Scientist: The target is a cytoplasmic protein from Gammaproteobacteria: MRIVTKKVFDEATKKYPNDAPSIQRTYKLLRSESFQSPDDLKKALPSLDNFRYKDRWWIIDIAAGNSLRLIAFISFEQQILYVKHITTHAEYDKLCRRYAKEADK

The starting antibody Fv, numbered sequentially along each chain, is: VH: QVQLVQSGAEVKKPGSSVKVSCKASGYTFTSSHISWVRQAPGQGLEWMGLIGPKWVLTNYAQKFQGRVTITADKSTSTAYMELSSLRSEDTAVYYCARDRPYSLDHFALAYWGQGTTVTVSS VL: QSVLTQPPSASGTPGQRVTISCSGSSSIIEISNVNWYQQLPGTAPKLLIYDNNERPRGVPDRFSGSKSGTSASLAISGLQSEDEADYYCAAKGPGTHVLVFGGGIKLTVL

Backbone model:
């Protein structure tokens, strides 16, 4: 898929140097293949789940020392991916609390 | 009010399959995941799998991978769990459960069906 | 064996504070949200604590949850006879979106 937001991956690699190989492997996988559906993507990335607060937003686990979570908007129709966040578990929980407040309004 | 109503008790022979239904009401069916949890007599809780009904995405516990199939019918707001190749060890109460809205993940199981007893005997 | 470990039983007297533990690996409790369930005999489980320390509406504030490192705890203050039940911790399993329950702990109120 086409990744519009490569800068977010590059910034995460600098911020989390111990996770850099896992971050770059995730980037390479997402860029190198055409995933036609959520089910197709989930076969390659079994941790794929729906981000409950935003339609067409997805979560992918980046397994490594900091146990990072990637949050992205994905259009399977257009084969494009916008990475919104790459976060630690603690930052992910903060983001979820914020998005939950916005969705509950 | 949120309600999950399961199908009735079943008695099955070893080697057969069982399909348990879970009819949801009182909320938007596609807004939450439905998990299936079983409990053998005198034993603890055991998570089997879940379905996200909007995108029909499933996750299964490794123990049940290949034997369990979880499906959903959006038009009837009903989830199904089918367990194949039944053994006596599969004798249990089977629950469906809906995750809590706005929890941090899909695993805060706030709403439970009444349970369905499945007995596997020769 | 469960990935989440709970002692098989605990006991307390009315009015006492009791703490029920749940331990796991760093890939489970440290990086996941821990939920707690109460199960009275012959009933479906009830969500008691979610997101580590949040109480659903209708759960008394004498129930509290916490987690630190690879351990999570459920505390019950002002113990009552109706608190006699099985208690389960649960968390997201490693590497995939799967749920794991602890083995459960039977709380007896003496």
């Amino acid at each position: 898929m086409r990744i519009v937001t490569k800068k977010v991956f590059d910034e995460a690699t600098k911020k989390y140097p111990n996770d850099a190989p896992s971050i770059q492997r995730t980037y390479k996988l997402l860029r190198s293949e055409s995933f036609q559906s959520p089910d197709d993507l989930k076969k390659a990335l079994p941790s794929l789940d729906n981000f409950r607060y935003k339609d067409r937003w997805w979560i992918i686990d980046i397994a490594a020392g900091n146990s990072l979570r990637l949050i992205a908007f994905i259009s399977f129709e257009q084969q494009i991916l916008y990475v919104k966040h790459i976060t630690t578990h603690a930052e992910y929980d903060k983001l979820c609390r914020r998005y939950a407040k916005e969705a509950d309004k | 009010q949120v309600q999950l109503v399961q199908s009735g008790a079943e008695v099955k022979k070893p080697g057969s399959s069982v399909k348990v239904s879970c009819k949801a009401s009182g909320y938007t069916f596609t807004s939450s995941h439905i998990s299936w949890v079983r409990q053998a007599p005198g034993q603890g809780l055991e998570w089997m799998g879940l379905i996200g009904p909007k995108w029909v995405l499933t996750n299964y516990a490794q123990k049940f991978q290949g034997r369990v199939t979880i499906t959903a019918d959006k038009s009837t707001s009903t989830a199904y769990m089918e367990l194949s190749s039944l053994r006596s060890e599969d004798t249990a109460v089977y629950y469906c459960a809906r995750d809590r809205p706005y929890s941090l993940d899909h695993f805060a199981l706030a709403y439970w069906g009444q349970g369905t007893t499945v007995t596997v005997s020769s | 064996q469960s990935v989440l470990t709970q002692p098989p039983s605990a006991s307390g007297t009315p009015g006492q504070r009791v703490t029920i533990s749940c331990s796991g690996s760093s890939s489970i409790i440290e990086i996941s949200n821990v939920n707690w369930y109460q199960q009275l005999p012959g009933t479906a489980p009830k969500l008691l604590i979610y997101d580590n320390n949040e109480r659903p509406r209708g759960v008394p504030d004498r129930f509290s949850g916490s987690k630190s490192g690879t351990s999570a705890s459920l505390a019950i203050s002002g113990l009552q006879s109706e608190d006699e039940a099985d208690y389960y911790c649960a968390a997201k399993g490693p590497g995939t979106h799967v749920l794991v329950f602890g083995g459960g702990i039977k709380l007896t109120v003496l």

Colleague: All structures and effects on binding here are computed estimates, untested by experiment.

Scientist: Do heavy Asp105→Gln in CDR-H3 and light Ser32→Gln in CDR-L1 strengthen binding?

Colleague: No, predicted binding gets far weaker. Heavy Asp105 only grazes target Arg52, as light Ser32 does target His89, yet with both glutamines the antibody cannot be placed reliably. The longer side chains may not fit, or the lost negative charge may matter. The starting design stays.

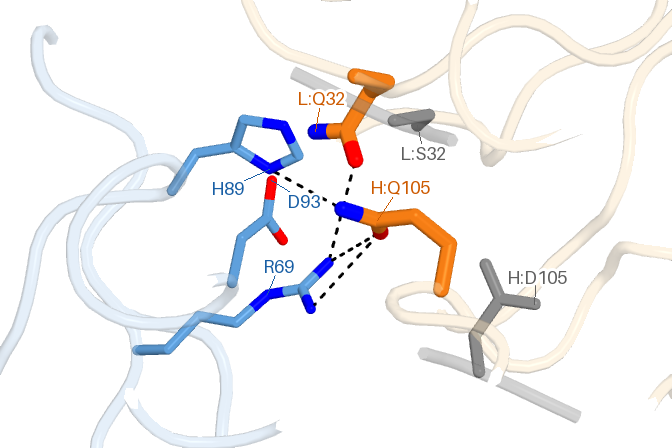
Heavy Asp105→Gln and light Ser32→Gln, with old side chains gray, new ones orange, and target Arg69, His89 and Asp93 blue. In every panel, a dashed line is a polar contact in that particular model; the discussion ignores those that don't recur across predictions.

Scientist: How do light Ile31→Phe and Ser32→Asn, both in CDR-L1, affect affinity?

Colleague: Predicted affinity increases, and both swaps carry forward. Light Ile31 makes a backbone hydrogen bond to target His89, whereas phenylalanine rests against target Ser67 and His89 and bonds through its backbone to Arg69. Light Asn32 adds a hydrogen bond to that arginine. The broad ring and the short amide could both contribute.

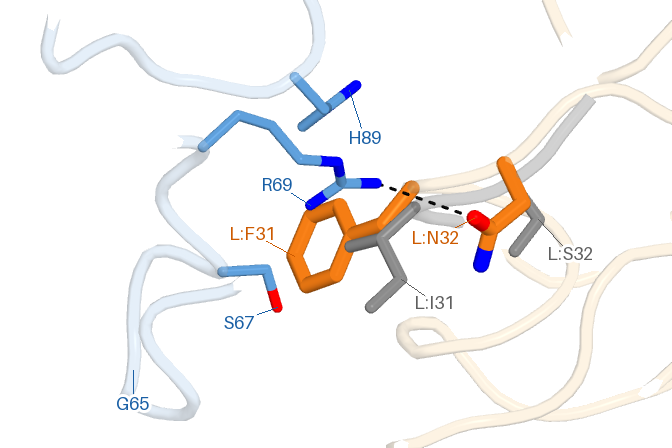
Light Ile31→Phe and Ser32→Asn with target Ser67, Arg69 and His89.

Scientist: What is the net effect of adding heavy Arg100→Asn in CDR-H3?

Colleague: A large predicted gain, making this the best design so far. Either residue bonds through its backbone to target Arg52, so the differences lie elsewhere. New hydrogen bonds join heavy Asn59 to the backbone of target Pro46, the backbone of heavy Ser103 to target Arg52, and light Asn33 to target His89, though heavy Tyr102 and light His97 each lose a contact. Removing a bulky positive residue may let the loop settle around target Arg52.

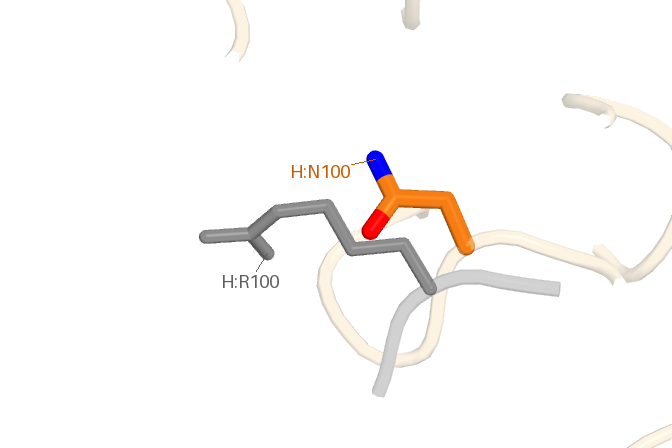
Heavy Arg100→Asn, with no target residue near enough to draw.

Scientist: How would you categorise heavy His33→Tyr in CDR-H1 with light Phe31→Arg?

Colleague: Strongly affinity-reducing, by prediction. Beforehand, heavy His33 hydrogen-bonds to target Asp49 and light Phe31 lies against target Ser67; afterwards, no dependable binding arrangement emerges. The new arginine might be repelled by target Arg69, but this candidate cannot separate the swaps.

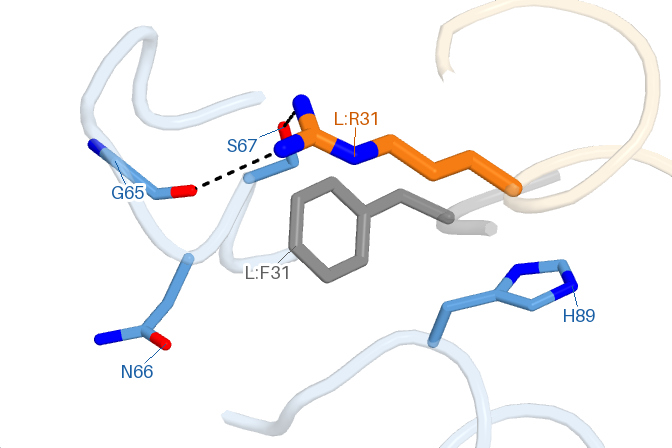
Light Phe31→Arg with target Gly65, Asn66, Ser67 and His89.

Scientist: Do heavy Leu57→Arg in CDR-H2 and heavy Leu104→Phe in CDR-H3 tighten binding?

Colleague: No, modelled binding is much weaker, and the antibody's position becomes uncertain. Heavy Leu57 nestles against target Pro38, Asp39, Lys42 and Trp58, and heavy Leu104 against helical target residues Asp93 and Arg97. A charge probably suits the first, partly nonpolar patch poorly, and a ring may crowd the second.

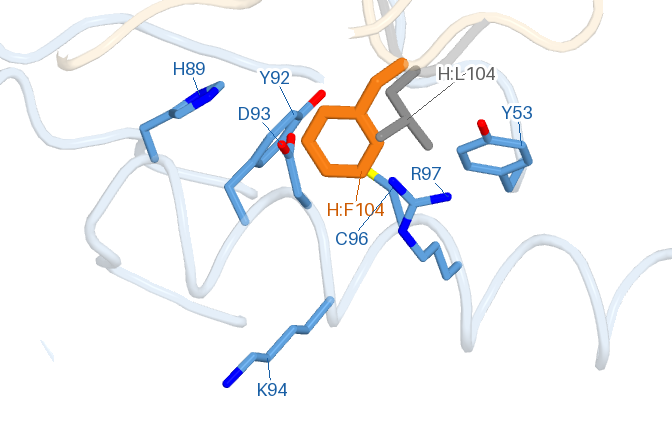
Heavy Leu104→Phe, laid onto the earlier pose, with target Asp93, Cys96 and Arg97.

Scientist: What happens to affinity with light Asn33→Ser in CDR-L1 and light Lys92→Asn in CDR-L3?

Colleague: Computed affinity falls sharply. Light Asn33 hydrogen-bonds to target His89 and Asp93, while light Lys92 forms a salt bridge with target Asp61, despite lying near the target's positive Arg69. The candidate yields no trustworthy structure, but serine may be too short, and asparagine cannot supply the charge.

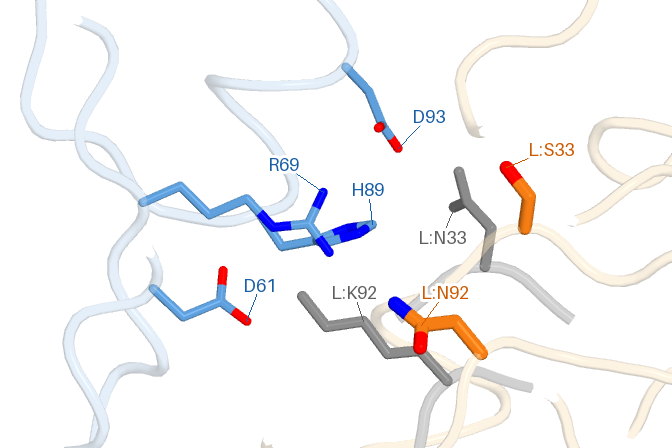
Light Asn33→Ser and Lys92→Asn with target Asp61, Arg69, His89 and Asp93.

Scientist: What is the net result of heavy His33→Tyr alone?

Colleague: A net loss in predicted binding. Tyrosine retains histidine's packing and hydrogen bond with target Asp49 and also bonds to the backbone of target Asn50. However, heavy Leu57 loses target Asp39, heavy Asn59 loses target Pro46, and light His97 trades its bond to target Asp49 for one to Ser47. The larger ring may displace its neighbours.

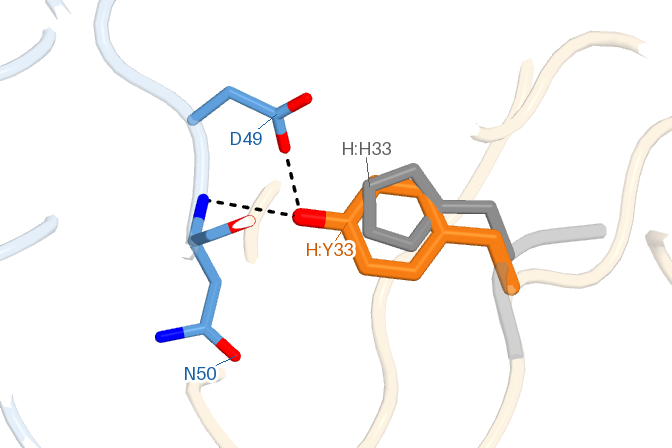
Heavy His33→Tyr with target Asp49 and Asn50.

Scientist: Which category fits heavy Asp99→Gln in CDR-H3 with light Phe31→Tyr?

Colleague: Affinity-neutral in the predictions, so neither is kept. Glutamine gives up the salt bridge to target Arg52, and heavy His106 loses its hydrogen bond there while gaining contacts with target Asp49 and Asn50. Tyrosine adds packing against target Gly65 and a backbone bond to His89. Gains and losses may cancel.

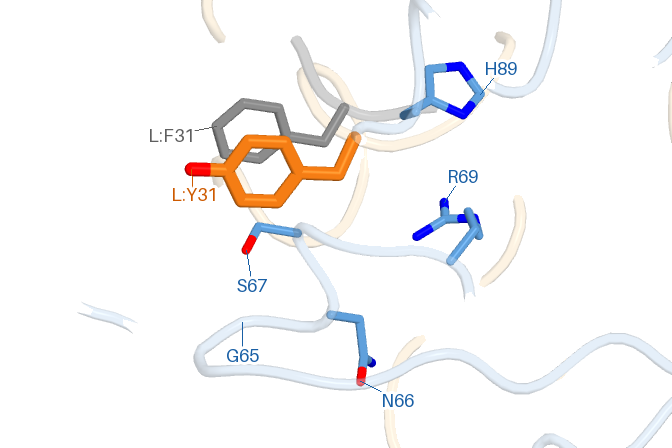
Light Phe31→Tyr with target Gly65, Ser67, Arg69 and His89.

Scientist: Does heavy Thr58→Val in CDR-H2 strengthen binding?

Colleague: No, expected binding stays about the same, and threonine remains. These similarly sized residues both merely brush target Lys42, suggesting that the hydroxyl contributes little.

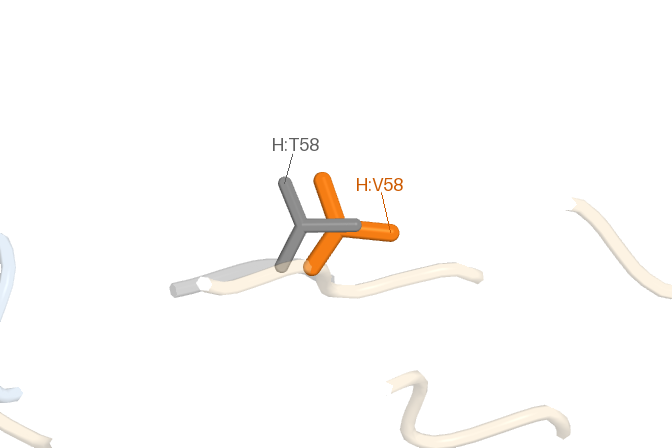
Heavy Thr58→Val, with no target residue close enough to show.

Scientist: How does heavy Pro101→Met in CDR-H3 affect affinity?

Colleague: Predicted affinity decreases. Both residues have only marginal contact with target Arg52, so the contacts don't explain it. Proline's rigidity may help hold the loop's shape.

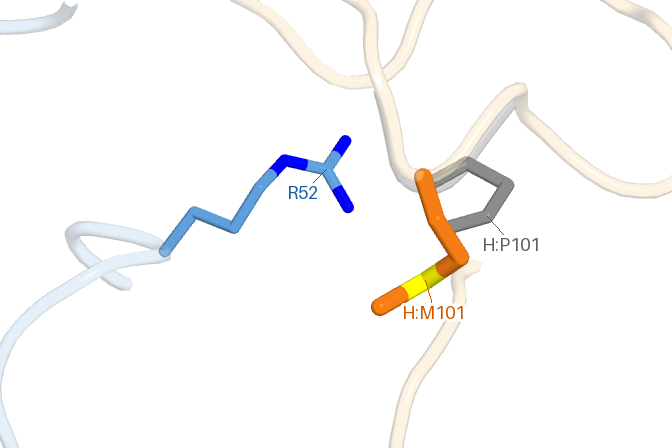
Heavy Pro101→Met with target Arg52.

Scientist: On balance, what comes of heavy Leu57→Lys and Asn59→Ser in CDR-H2?

Colleague: A large computed loss in binding, with no convincing placement on the target. Leucine's nonpolar side chain suits target Pro38 and Trp58, while heavy Asn59 bonds to target Lys42 and the Pro46 backbone. Like arginine earlier, lysine would put positive charge near target Lys42, and serine may fall short of asparagine's partners. Either could be responsible.

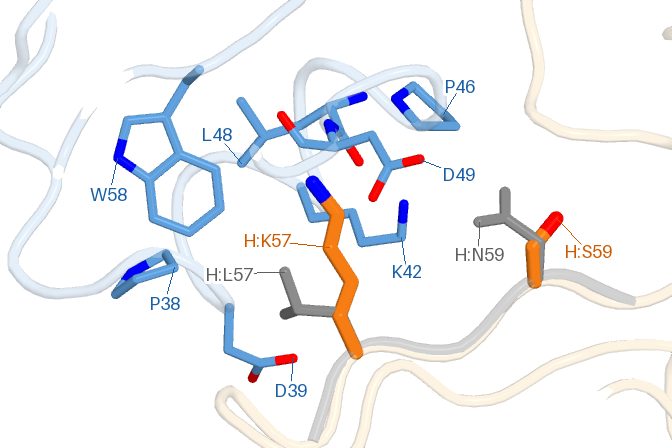
Heavy Leu57→Lys and Asn59→Ser, laid onto the earlier pose, with target Pro38, Lys42, Pro46 and Trp58.

Scientist: How would you class heavy Trp55→Tyr in CDR-H2 with light His97→Val in CDR-L3?

Colleague: Affinity-enhancing, as modelled, and both join the best design so far. Tyrosine preserves tryptophan's packing against target Pro38 and Trp58, adds Asn50, and hydrogen-bonds to target Asp55. Valine still sits against target Ser47 and Asp49, though histidine's hydrogen bond to Asp49 goes. Tyrosine's polar tip is a plausible source of the gain, but neither swap is isolated.

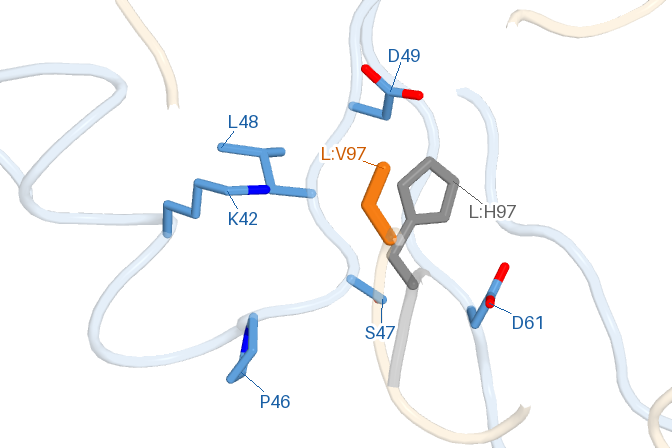
Light His97→Val with target Pro46, Ser47 and Asp49.

Scientist: Does heavy His33→Tyr strengthen binding when paired with light Phe31→Ser?

Colleague: No, predicted binding weakens. Tyrosine again adds a bond to the backbone of target Asn50, and serine replaces ring packing against target Ser67 with a hydrogen bond. Extra hydrogen bonds need not help, since polar groups must shed water to form them. Tyrosine is already unfavourable alone, so serine's share is unclear.

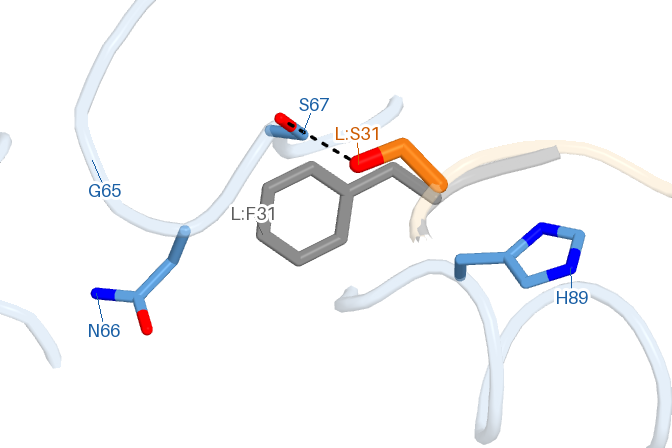
Light Phe31→Ser with target Gly65, Asn66, Ser67 and His89.

Scientist: What do heavy Thr58→Pro and Asn100→Phe do to affinity?

Colleague: Modelled affinity drops. Heavy position 58 still skims target Lys42, and heavy position 100 keeps its backbone bond to target Arg52, but light Thr96 loses its packing against target Pro46. These contacts explain little; proline may strain the backbone, or phenylalanine may be too bulky.

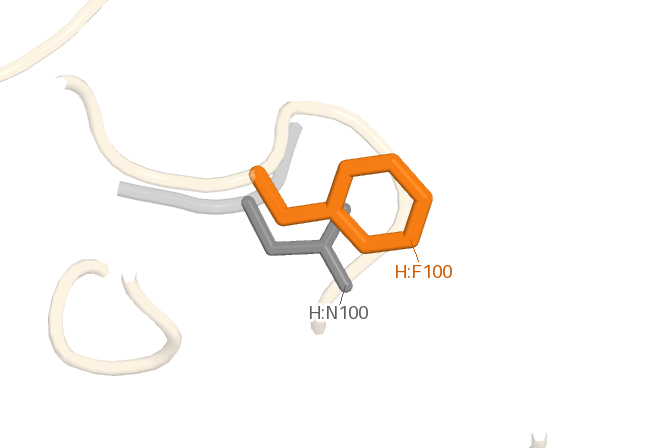
Heavy Asn100→Phe, with no target residue within drawing range.

Scientist: What is the net effect of light Thr96→Arg in CDR-L3?

Colleague: A predicted loss in binding. Threonine leans on target Pro46, whereas arginine reaches target Asp61 and Arg69, and light Lys92 loses its salt bridge to that aspartate. The newcomer probably competes with the lysine while being repelled by target Arg69.

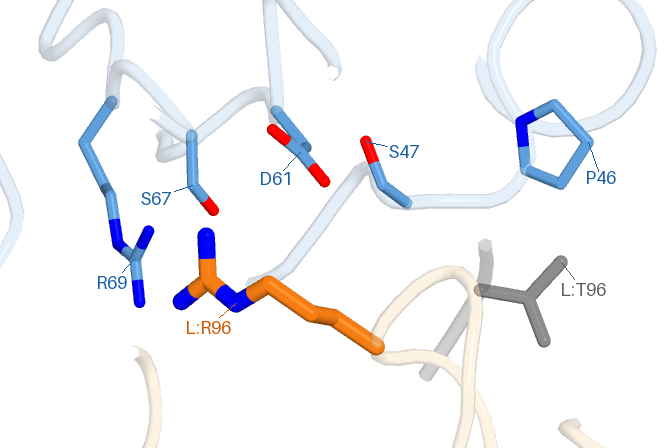
Light Thr96→Arg with target Pro46, Asp61 and Arg69.

Scientist: Where does heavy Asp105→Lys fall?

Colleague: It is predicted to be strongly affinity-reducing. In the best design so far, this aspartate bonds through its backbone to target Arg52. Lysine instead lies against target Arg69 and Tyr92, and hydrogen bonds vanish from heavy His106 to target Arg52 and from light Phe31 to target Arg69. These arginines likely prefer an acidic neighbour, which also fits the earlier glutamine candidate.

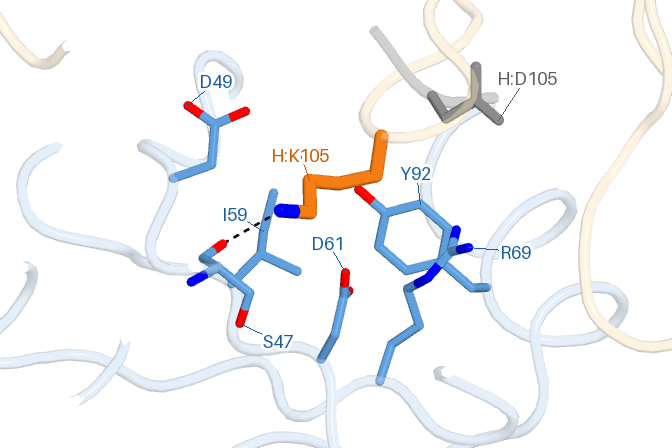
Heavy Asp105→Lys, with the old binder laid onto the new pose, beside target Asp61, Arg69 and Tyr92.

Scientist: Do light Phe31→Ser and Asn33→Thr strengthen binding?

Colleague: No, computed binding is far weaker. Serine loses the ring's contact with target Ser67 and the backbone bond to His89. Threonine hardly reaches target Asp93 and makes neither of asparagine's hydrogen bonds. Both candidates replacing light Asn33 fare very poorly, suggesting it matters, though each carries another swap.

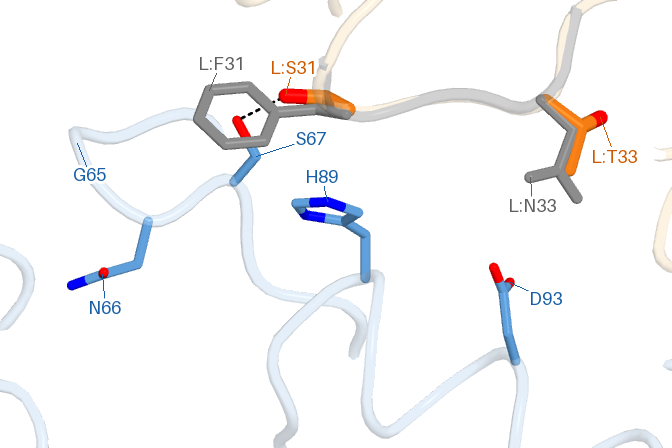
Light Phe31→Ser and Asn33→Thr with target Ser67, His89 and Asp93.

Scientist: Which design is best overall?

Colleague: The one carrying heavy Trp55→Tyr and Arg100→Asn with light Ile31→Phe, Ser32→Asn and His97→Val. Its interface is modelled confidently, and its predicted binding is far better than the start's: VH: QVQLVQSGAEVKKPGSSVKVSCKASGYTFTSSHISWVRQAPGQGLEWMGLIGPKYVLTNYAQKFQGRVTITADKSTSTAYMELSSLRSEDTAVYYCARDNPYSLDHFALAYWGQGTTVTVSS VL: QSVLTQPPSASGTPGQRVTISCSGSSSIIEFNNVNWYQQLPGTAPKLLIYDNNERPRGVPDRFSGSKSGTSASLAISGLQSEDEADYYCAAKGPGTVVLVFGGGIKLTVL

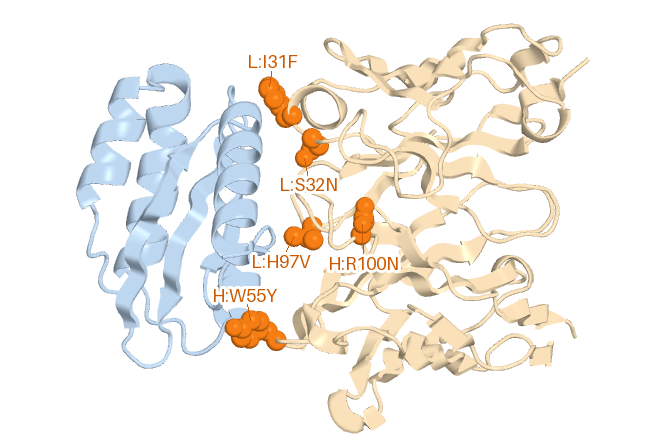
The final complex, target pale blue and binder pale orange, with side chains that differ from the start as orange spheres.

Scientist: What does this target want from a binder?

Colleague: The predictions favor acidic and polar residues around target Arg52, where heavy Asp99, Asp105 and His106 make contact, supported by compact, neutral heavy Asn100 and rigid heavy Pro101. They favor ring and aliphatic packing from heavy Tyr55 and Leu57 over target Pro38 and Trp58, heavy Leu104 against the target helix, and heavy His33 and light Val97 at target Asp49.

The light chain does best with an aromatic at 31 against target Ser67, short amides at 32 and 33 for target Arg69, His89 and Asp93, and lysine at 92 for target Asp61. The clearest things to avoid are positive charge at heavy 100, heavy 105 or light 96, tyrosine at heavy 33, and methionine at heavy 101. Positive charge at heavy 57 also looks unfavourable, though that rests on paired swaps.